The binder covers a mixed surface on its target, a polymerase nucleotidyl transferase domain-containing protein from Gammaproteobacteria. The site takes in a helix lined with both acidic and nonpolar side chains, an aromatic patch, and a short loop of lysine, proline and serine. All structures and changes in binding described here are computed predictions, unconfirmed by measurement.

Target sequence: MENMEDFKADLTKLSSLQIVRKHVFNGQSKILCEDMVYELKEEICSYLNIDFNDVVLVGSGKMGFSIKPSRRYGEFNDDSDLDIAIVSPHLFHTVWKEAFSYKKSRAYWPDSDSFFQFLAAGWVRPDKLPSSKYFEFTGHWWNFFNKVTSSAKYGPYKIRAGLYQSWFFLEEYQKICVEQCIDEVKK

Starting design: FPRDFDSERKRQIYEQFKGRVENGEVTTPESANSFSIFMLFIDDKDKELKDEATDLMKDLGFI

This is the structural model for those sequences.
């Protein structure tokens, strides 16, 4: 796979941030054609009322291969997800306010401590949100992404997204696995 | 998105970061940002690792 060879060659040449920008964010998806990526981003940004250019396809759905520890350099396949990163300070702030109020209610939320720890790192993990029975944003988020998934417009893949306060926090998160890849090629 | 790492892989990530510290490659808080996010995946099931990672970051002066 030529893109994987280019990625590996850069591990000795570029910083982790440069590799994230060059291989994760820049360029075309190896899995979805340009028109499909456009339609997916348009659907998401229209639903969430956020800037089109702040919705990006990442992970193996973008690169064509995984750098996750359990599947490092494994090719994208039928069991892979399409991972979306969404950057929105405004939506992040709205979720923060609603989560703060929900936490004060002392209603059932087993993942609340973990949710707020990731929130402080600029990341709303939708899998850590309160139950959709009690928290409207959870329902709106998962109903939308499950609907997009079930439409099969973008293939048989689960479509999952994370919400970030800024490009700074998204970039720092994306560097985790890239730094591992760099360290593995060093002696 | 990585969901969670297993304990063996969490240990490997910590050891890689510790090696970077020993090589003098972690000299600013910014150079530890990604490791700080990684530490959020280390929970109470990994208490020994959590204590070690916390102590390393304290020794660096970043927490």
């Amino acid at each position: 796979m030529e893109n994987m060879e280019d990625f590996k060659a850069d591990l000795t040449k570029l910083s982790s941030l440069q590799i994230v920008r060059k291989h994760v964010f820049n360029g075309q998806s190896k899995i979805l054609c340009e028109d499909m990526v456009y339609e997916l981003k348009e659907e998401i940004c229209s639903y969430l009322n956020i800037d089109f250019n702040d919705v990006v396809l990442v992970g193996s759905g973008k690169m064509g291969f995984s750098i996750k520890p359990s599947r490092r350099y494994g090719e994208f396949n039928d069991d892979s997800d399409l991972d979306i990163a969404i950057v929105s300070p405004h939506l992040f702030h709205t979720v923060w306010k609603e989560a703060f109020s929900y936490k004060k209610s002392r209603a059932y939320w087993p993942d609340s401590d973990s949710f707020f720890q990731f929130l402080a790192a600029g990341w709303v993990r939708p899998d850590k949100l309160p139950s959709s029975k009690y928290f409207e944003f959870t329902g709106h988020w998962w109903n939308f992404f499950n609907k997009v998934t079930s439409s099969a417009k973008y293939g048989p893949y689960k479509i999952r997204a994370g919400l970030y306060q800024s490009w700074f926090f998204l970039e720092e998160y994306q560097k985790i696995c890239v730094e591992q890849c760099i360290d593995e090629v060093k002696k | 998105f990585p969901r969670d790492f297993d304990s063996e892989r969490k240990r490997q990530i910590y050891e890689q970061f510790k090696g970077r510290v020993e090589n003098g490659e972690v000299t600013t808080p910014e150079s530890a940002n990604s490791f700080s996010i990684f530490m959020l995946f280390i929970d109470d099931k990994d208490k020994e690792l959590k204590d070690e990672a916390t102590d390393l970051m304290k020794d660096l002066g970043f927490i």

This 63-residue minibinder meets the target with an N-terminal loop and two helices. Its loop reaches the target's Pro69, Trp123 and Tyr173, helix 1 runs from target Pro69 toward Gln180 and Asp183, and helix 2 lies against target Phe118, Glu172 and Ile176. Each mutant is built from and compared with the working design, meaning the best sequence so far.

The first mutant, F1M, puts methionine at the tip of the binder's loop. Phe1 rests on the target's Trp123, Ala161 and Gly162, and its backbone hydrogen-bonds to target Asp83. The mutant is predicted to bind more weakly, so the starting sequence remains the working design. The new pose is uncertain, though a flat ring may suit this surface better than a thin chain.

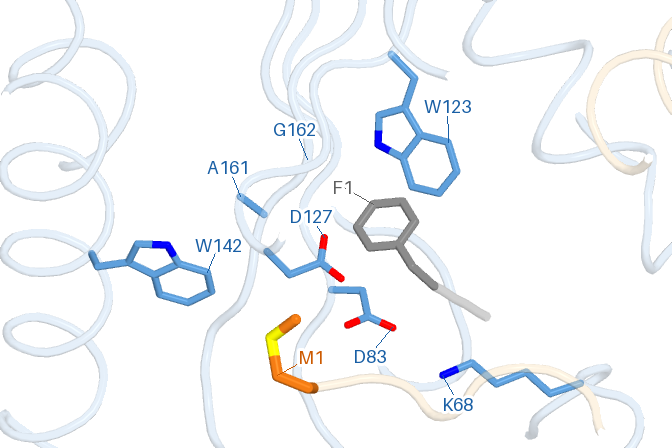
F1M is overlaid on the earlier pose, with the old side chain gray, the new one orange, and target residues including Asp83, Trp123 and Ala161 blue. Throughout, dashed lines are the polar contacts of just the one model drawn; the text follows the consensus of the predictions, so the two can differ.

R3G, Q16S and F41E come together. In the binder's loop, Arg3 forms a salt bridge with target Asp81; Gln16 in helix 1 touches target Gln180; and Phe41 in helix 2 sits among target Phe118, Trp123 and Tyr173. This mutant is expected to be a far stronger binder and becomes the working design.

Gly3 has no lasting contact, Ser16 hydrogen-bonds to target Asp183, and Glu41 stays against target Phe118 while pairing with target Arg125. Elsewhere, binder Ile13 gains contact with target Pro69, and binder Phe38 with target Ile176. These contacts may contribute, as may a loop made more flexible by glycine, but no single edit can be credited.

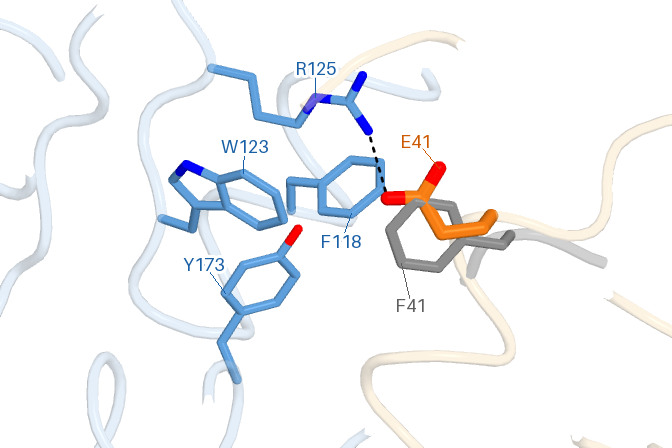
F41E is shown with target Phe118, Trp123, Arg125 and Tyr173.

The next mutant combines D4Q, S16H and F38Y. The binder's loop residue Asp4 forms a salt bridge with target Lys68, while Ser16 bonds to target Asp183 and Phe38, in helix 2, leans on target Ile176. Binding is predicted to be much weaker, and the edits are dropped. No reliable pose emerges to distinguish the cost of losing a charge from that of enlarging the helix residues.

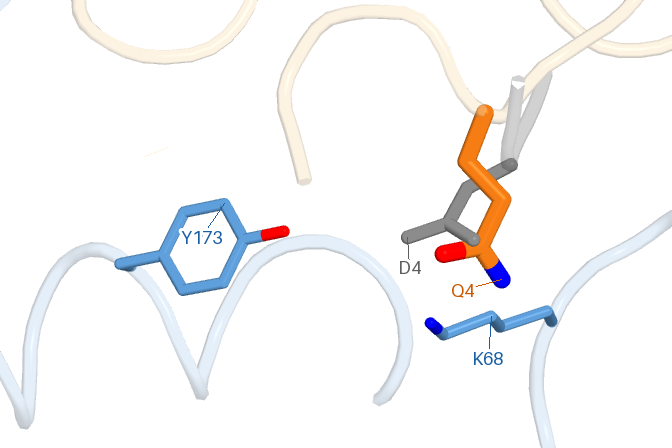
D4Q is overlaid on the earlier pose beside target Lys68 and Tyr173.

P2F replaces the binder's loop proline, which at this stage touches target Asp127. The edit is expected to hurt badly and is not kept. The new contacts cannot be assigned with confidence. Proline restricts the backbone, so replacing it may let the loop lose a useful shape.

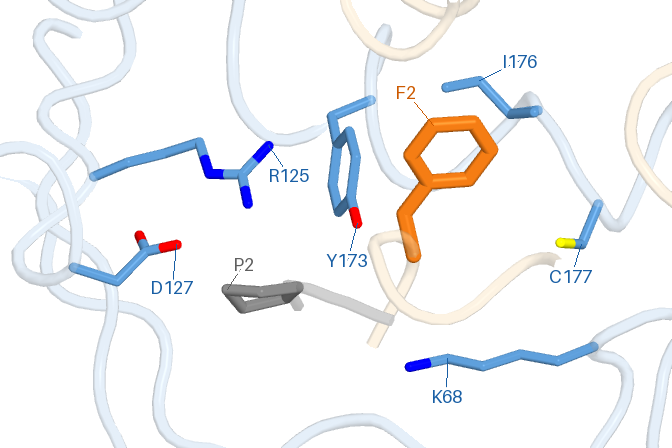
P2F is overlaid on the earlier pose near target Arg125, Asp127 and Tyr173.

Further along the loop, F5M changes a phenylalanine that lies against target Pro69 and Cys177. The mutant is predicted to bind far more weakly, and Phe5 stays. There is no dependable pose, but since methionine is also nonpolar, the ring's shape and rigidity probably matter beyond its hydrophobicity.

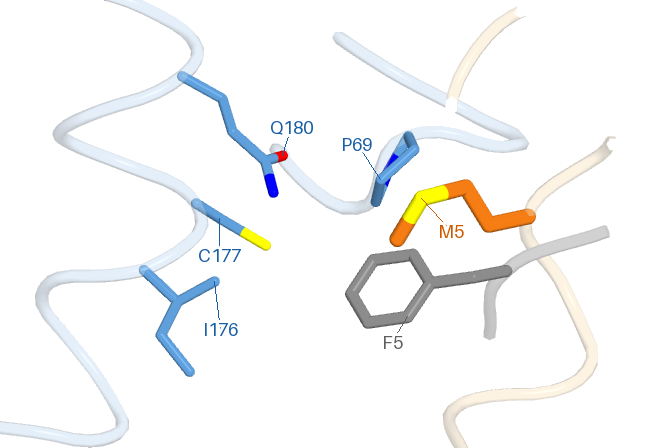
F5M appears with target Pro69, Ile176, Cys177 and Gln180.

P2I, R9E and L40P alter the loop, helix 1 and helix 2, respectively. Binder Pro2 touches target Asp127, Arg9 lies on target Pro69 and Ser70, and Leu40 meets target Gln117 and Phe118. Together the edits are expected to hurt greatly, and none is retained. The complex cannot be modelled reliably. Proline in helix 2 is a natural suspect because it lacks the amide hydrogen that helical bonding needs, but the other edits may share the blame.

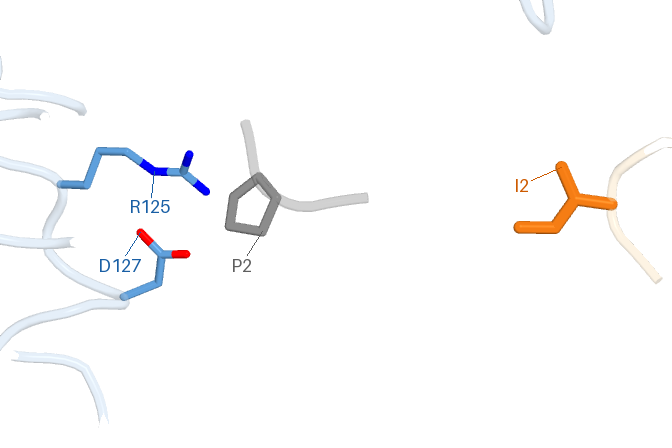
P2I is overlaid on the earlier pose next to target Arg125 and Asp127.

I13H places histidine in helix 1, where the binder's isoleucine contacts target Pro69. A much weaker binder is expected, so the working design keeps Ile13. Although the histidine's placement is uncertain, a polar ring is plausibly a poor substitute for a branched hydrocarbon against proline.

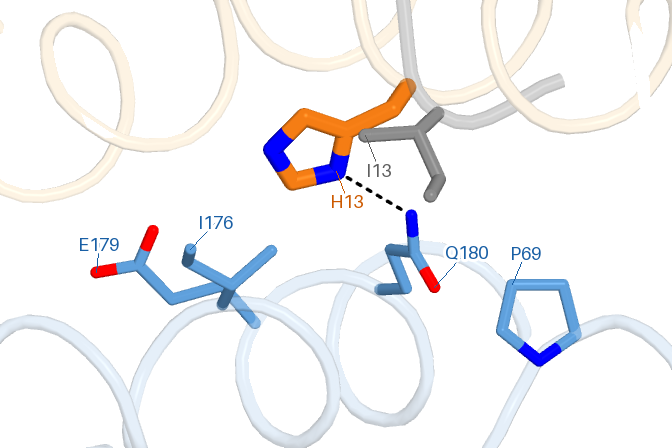
I13H appears with target Pro69, Ile176, Glu179 and Gln180.

P2L, F38A and L40P change three nonpolar binder residues: Pro2 beside target Asp127, Phe38 on target Ile176, and Leu40 against target Gln117 and Phe118. This combination is predicted to bind far more weakly and is set aside. Without a trustworthy pose, the causes cannot be separated. Alanine may leave a gap where the ring sat, and the proline edits may disturb both the loop and helix 2.

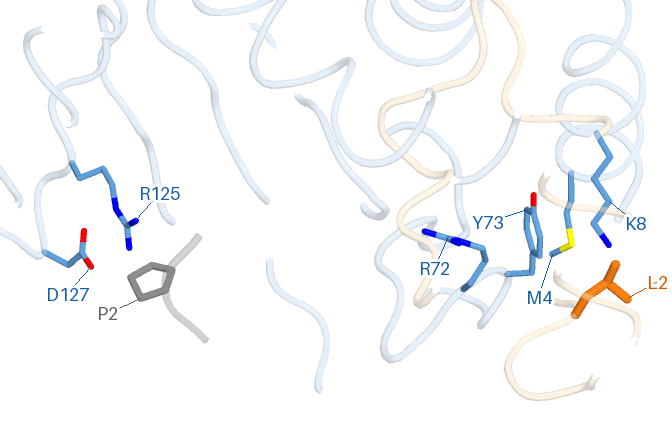
P2L is overlaid on the earlier pose with target residues including Arg72, Arg125 and Asp127.

G19R adds a side chain in helix 1, where the binder's glycine makes no consistent contact with the target. The mutant is predicted to bind more tightly and takes over as the working design.

Arg19 forms a salt bridge with target Asp183 and lies against target Lys187, despite their like charges. Its neighbour on the binder, Arg20, gives up its own bridge to Asp183, while binder Ser16 gains contact with target Gln180 and binder Ser34 bonds to target Glu179. Because one salt bridge replaces another, the benefit may come from the overall rearrangement, or from arginine supporting a helix better than glycine does.

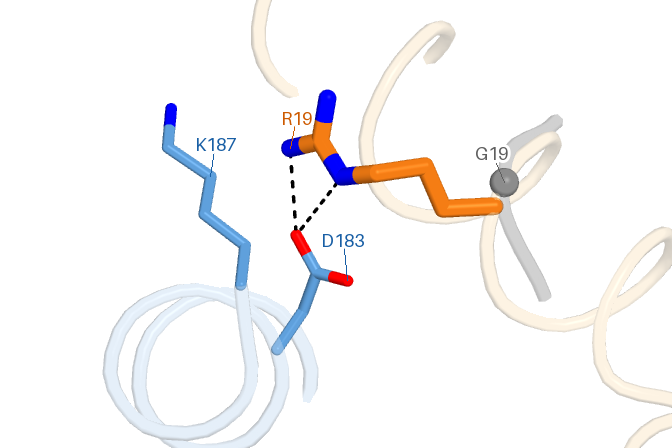
G19R is shown with target Asp183 and Lys187.

R9D reverses a charge in helix 1, where the binder's arginine rests on target Pro69 and Ser70. The edit is expected to help greatly, and it joins the working design.

Asp9 fits against target Lys68, Pro69 and Ser70, hydrogen-bonding to both the backbone and side chain of the serine. A short carboxylate probably suits these donors, and the nearby lysine, better than a long positive side chain. The binder's loop adjusts too: Phe1 meets target Arg160, and Asp4 pairs with that arginine while making a backbone hydrogen bond to target Lys68. Some contacts lapse, including those of binder Phe5 with target Pro69 and binder Ile37 with target Ile176.

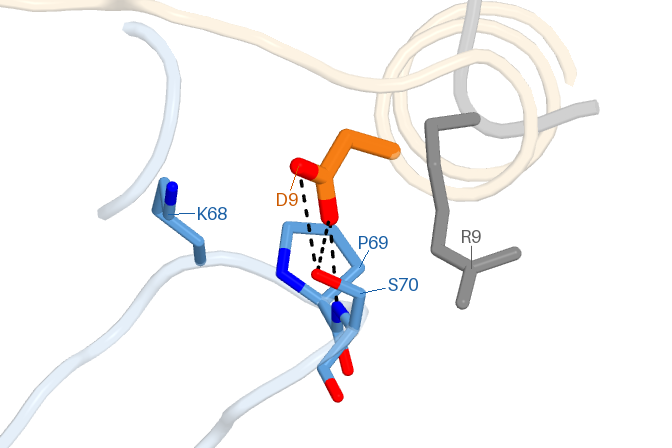
R9D is shown beside target Lys68, Pro69 and Ser70.

F1Y adds a hydroxyl to the binder's first ring, which now lies on target Arg160. Predicted binding is about the same, so Phe1 remains. Tyrosine only grazes target Asp81 and Arg160, and binder Asp4 loses its salt bridge to that arginine, suggesting that these contacts contribute little.

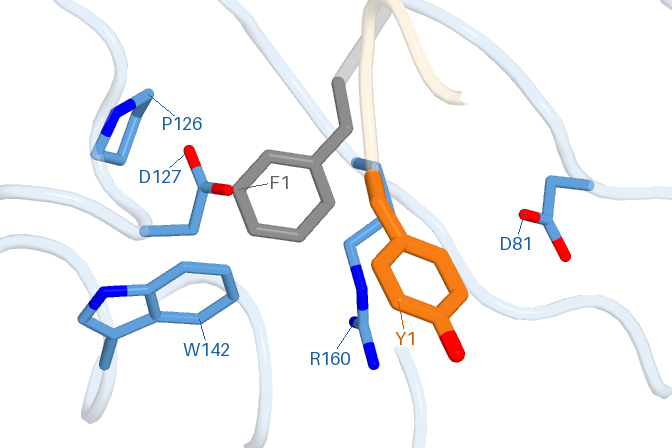
F1Y appears with target residues including Asp81, Trp142 and Arg160.

F5V, D6Q and D9Y span the junction of the binder's loop and helix 1. Phe5 sits on target Ile176 and Cys177, while Asp6 and Asp9 both hydrogen-bond to target Ser70. The mutant is expected to be a far weaker binder and is discarded.

Val5 just brushes Ser70, Gln6 finds no regular partner, and Tyr9 touches target Lys68 and Pro69 without bonding to the serine. Binder Asp4 also loses its bonds to target Lys68 and Arg160. Dismantling the hydrogen bonds around Ser70 and removing the ring at position 5 are both plausible costs, though their shares are unknown.

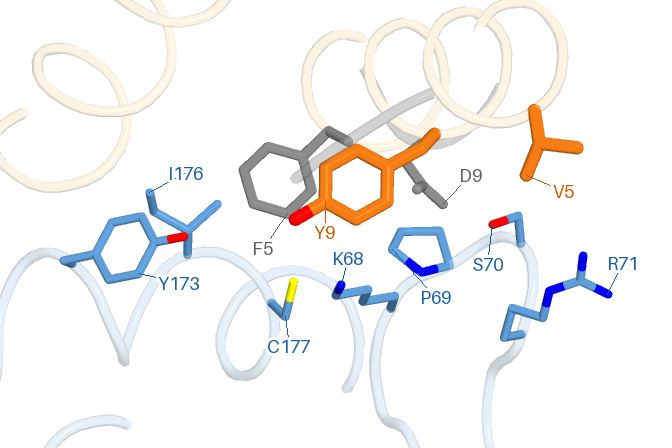
D9Y and F5V are shown with target residues including Lys68, Pro69, Ser70 and Ile176.

S16A removes the hydroxyl from a helix 1 serine that hydrogen-bonds to target Gln180 and Asp183. The edit is expected to make little difference, and the working design keeps serine. Alanine still nestles against both target residues, so a compact fit may matter more here than the hydrogen bonds.

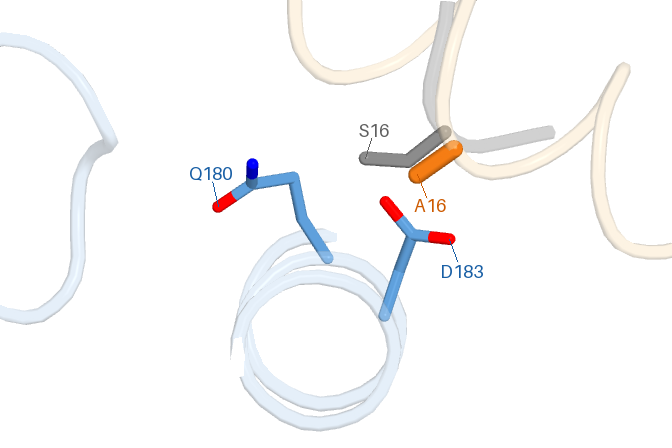
S16A appears beside target Gln180 and Asp183.

In helix 2, E41S shortens the glutamate that touches target Phe118 and pairs with target Arg125. This mutant is predicted to bind about as tightly, and Glu41 stays. Serine loses the salt bridge and scarcely reaches Phe118, while binder Phe1 and Pro2 gain contact with target Trp123. Those gains may compensate, or the bridge may be worth little once the cost of drawing charges away from water is paid.

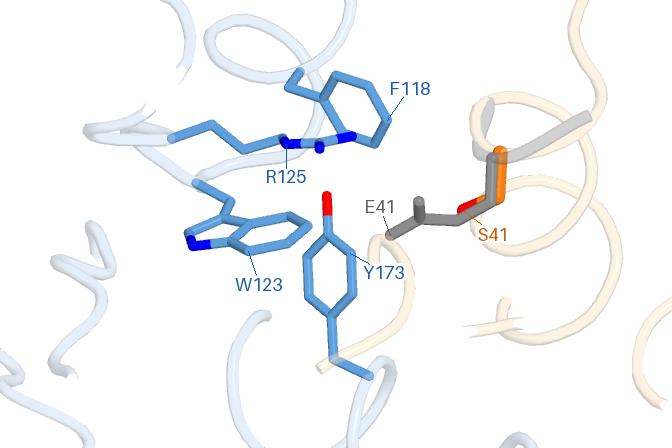
E41S is shown with target Phe118, Trp123, Arg125 and Tyr173.

S34A changes a helix 2 serine that bonds to the backbone and side chain of target Glu172 and touches target Lys175 and Ile176. An equally strong binder, or nearly so, is expected, and the edit is not adopted. Alanine loses the hydrogen bonds but keeps the packing, and binder Ile37 regains contact with target Ile176. That contact, or alanine's preference for helices, may offset the loss.

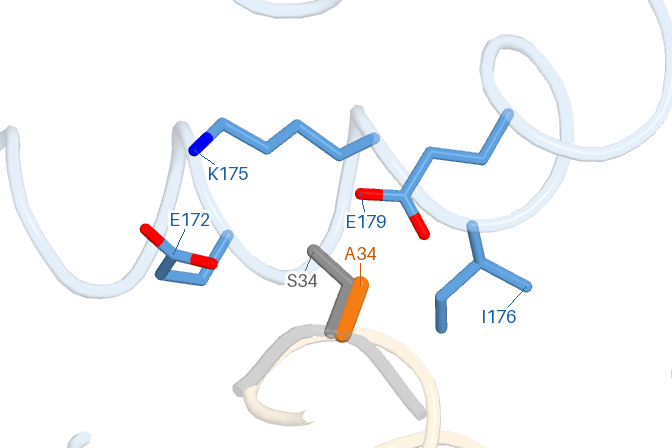
S34A appears with target Glu172, Lys175, Ile176 and Glu179.

D4I makes a loop position nonpolar. Binder Asp4 has a salt bridge to target Arg160 and a backbone hydrogen bond to target Lys68. Binding is predicted to stay much the same, leaving Asp4 in place. Isoleucine preserves the backbone bond, which needs no particular side chain, and binder Ile37 again picks up target Ile176. As with F1Y, the bridge to Arg160 appears dispensable.

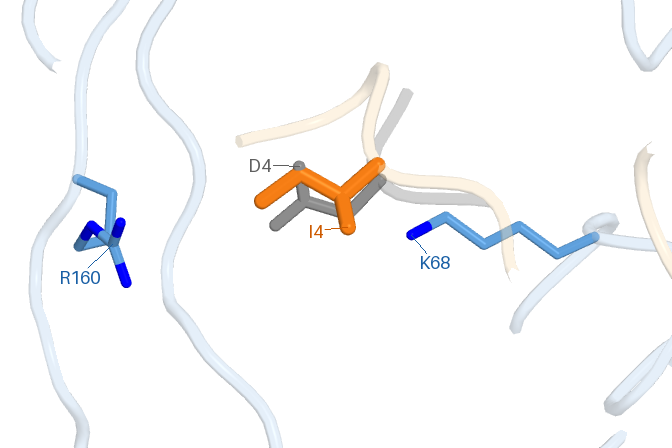
D4I is shown with target Lys68 and Arg160.

G3D introduces a charge at a loop glycine with no persistent target contact. The edit is expected neither to help nor to hurt appreciably, and Gly3 is retained. Aspartate finds no lasting partner either, probably remaining exposed to water.

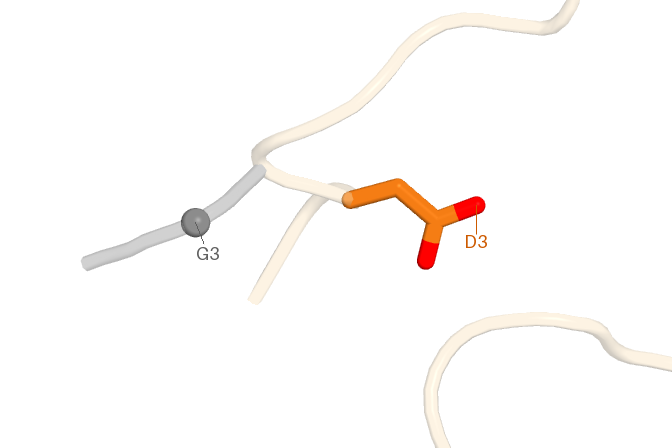
G3D is shown with the earlier binder overlaid on the new pose and no target residue near enough to draw.

P2I, S16N and R19Y alter the loop and helix 1. Binder Pro2 now only skims target Trp123 and Arg160, Ser16 bonds to target Gln180 and Asp183, and Arg19 pairs with Asp183 while touching target Lys187. The mutant is predicted to bind more weakly, so the working design stands.

Ile2 makes only glancing contacts. Asn16 hydrogen-bonds to target Glu184, Lys187 and the backbone of Gln180, and Tyr19 lies on Lys187. Binder Arg20 takes back the bridge to target Asp183 and binder Gln12 bonds to target Arg72, while binder Ile13 loses target Gln180. The new polar contacts seem not to repay what is lost, but they do not reveal which edit is responsible.

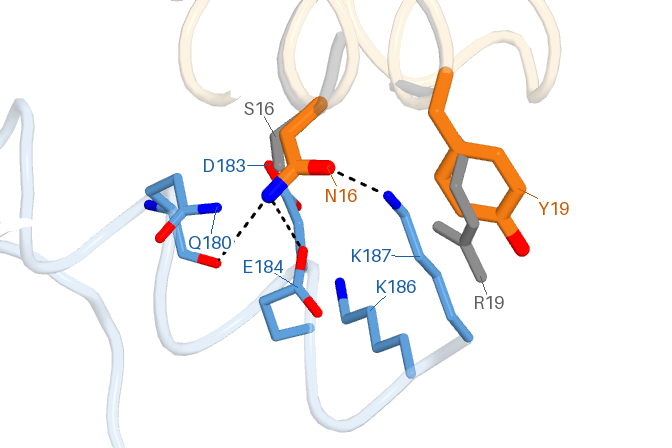
S16N and R19Y appear with target Gln180, Asp183, Glu184, Lys186 and Lys187.

The best design of the series carries R3G, R9D, Q16S, G19R and F41E. It is predicted to bind far more tightly than the start, and its interface is modelled with confidence.

Final design: FPGDFDSEDKRQIYESFKRRVENGEVTTPESANSFSIFMLEIDDKDKELKDEATDLMKDLGFI

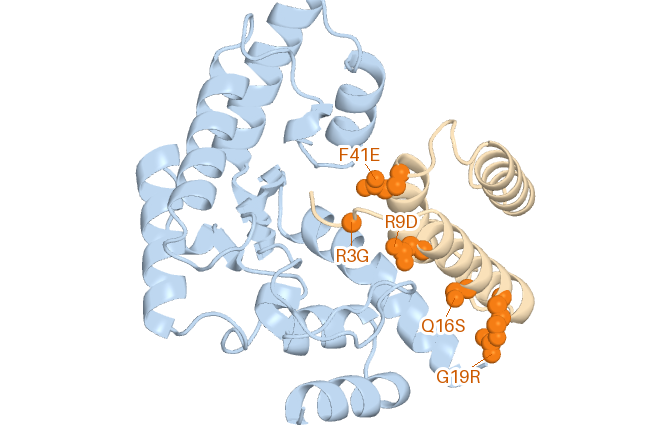
The whole final complex shows the target in pale blue and the binder in pale orange, with side chains that differ from the start as orange spheres.

Against this target, the predictions favor a short acidic side chain at binder position 9, joining Asp6 in hydrogen-bonding to target Ser70, and an arginine at position 19 within reach of target Asp183. They also favor well-fitted nonpolar residues around target Ile176 and Cys177, with an aromatic ring at binder position 5 and a branched hydrocarbon at 13. Binder Phe38 and Leu40 extend the packing across target Ile176 and Phe118, although the evidence for them comes only from combined edits.

Elsewhere on the binder, the predictions allow more choice. Position 16 does well with a small residue, 1 takes phenylalanine or tyrosine, and 41 takes glutamate or serine. Positions 3, 4 and 34 each tolerate a change in chemistry, so a modelled salt bridge or hydrogen bond is not always one the design needs. The predictions argue against replacing Pro2, removing the ring of Phe5 or putting a polar ring at 13 and, less directly, against bulky residues at 9 and 16 or a proline within helix 2.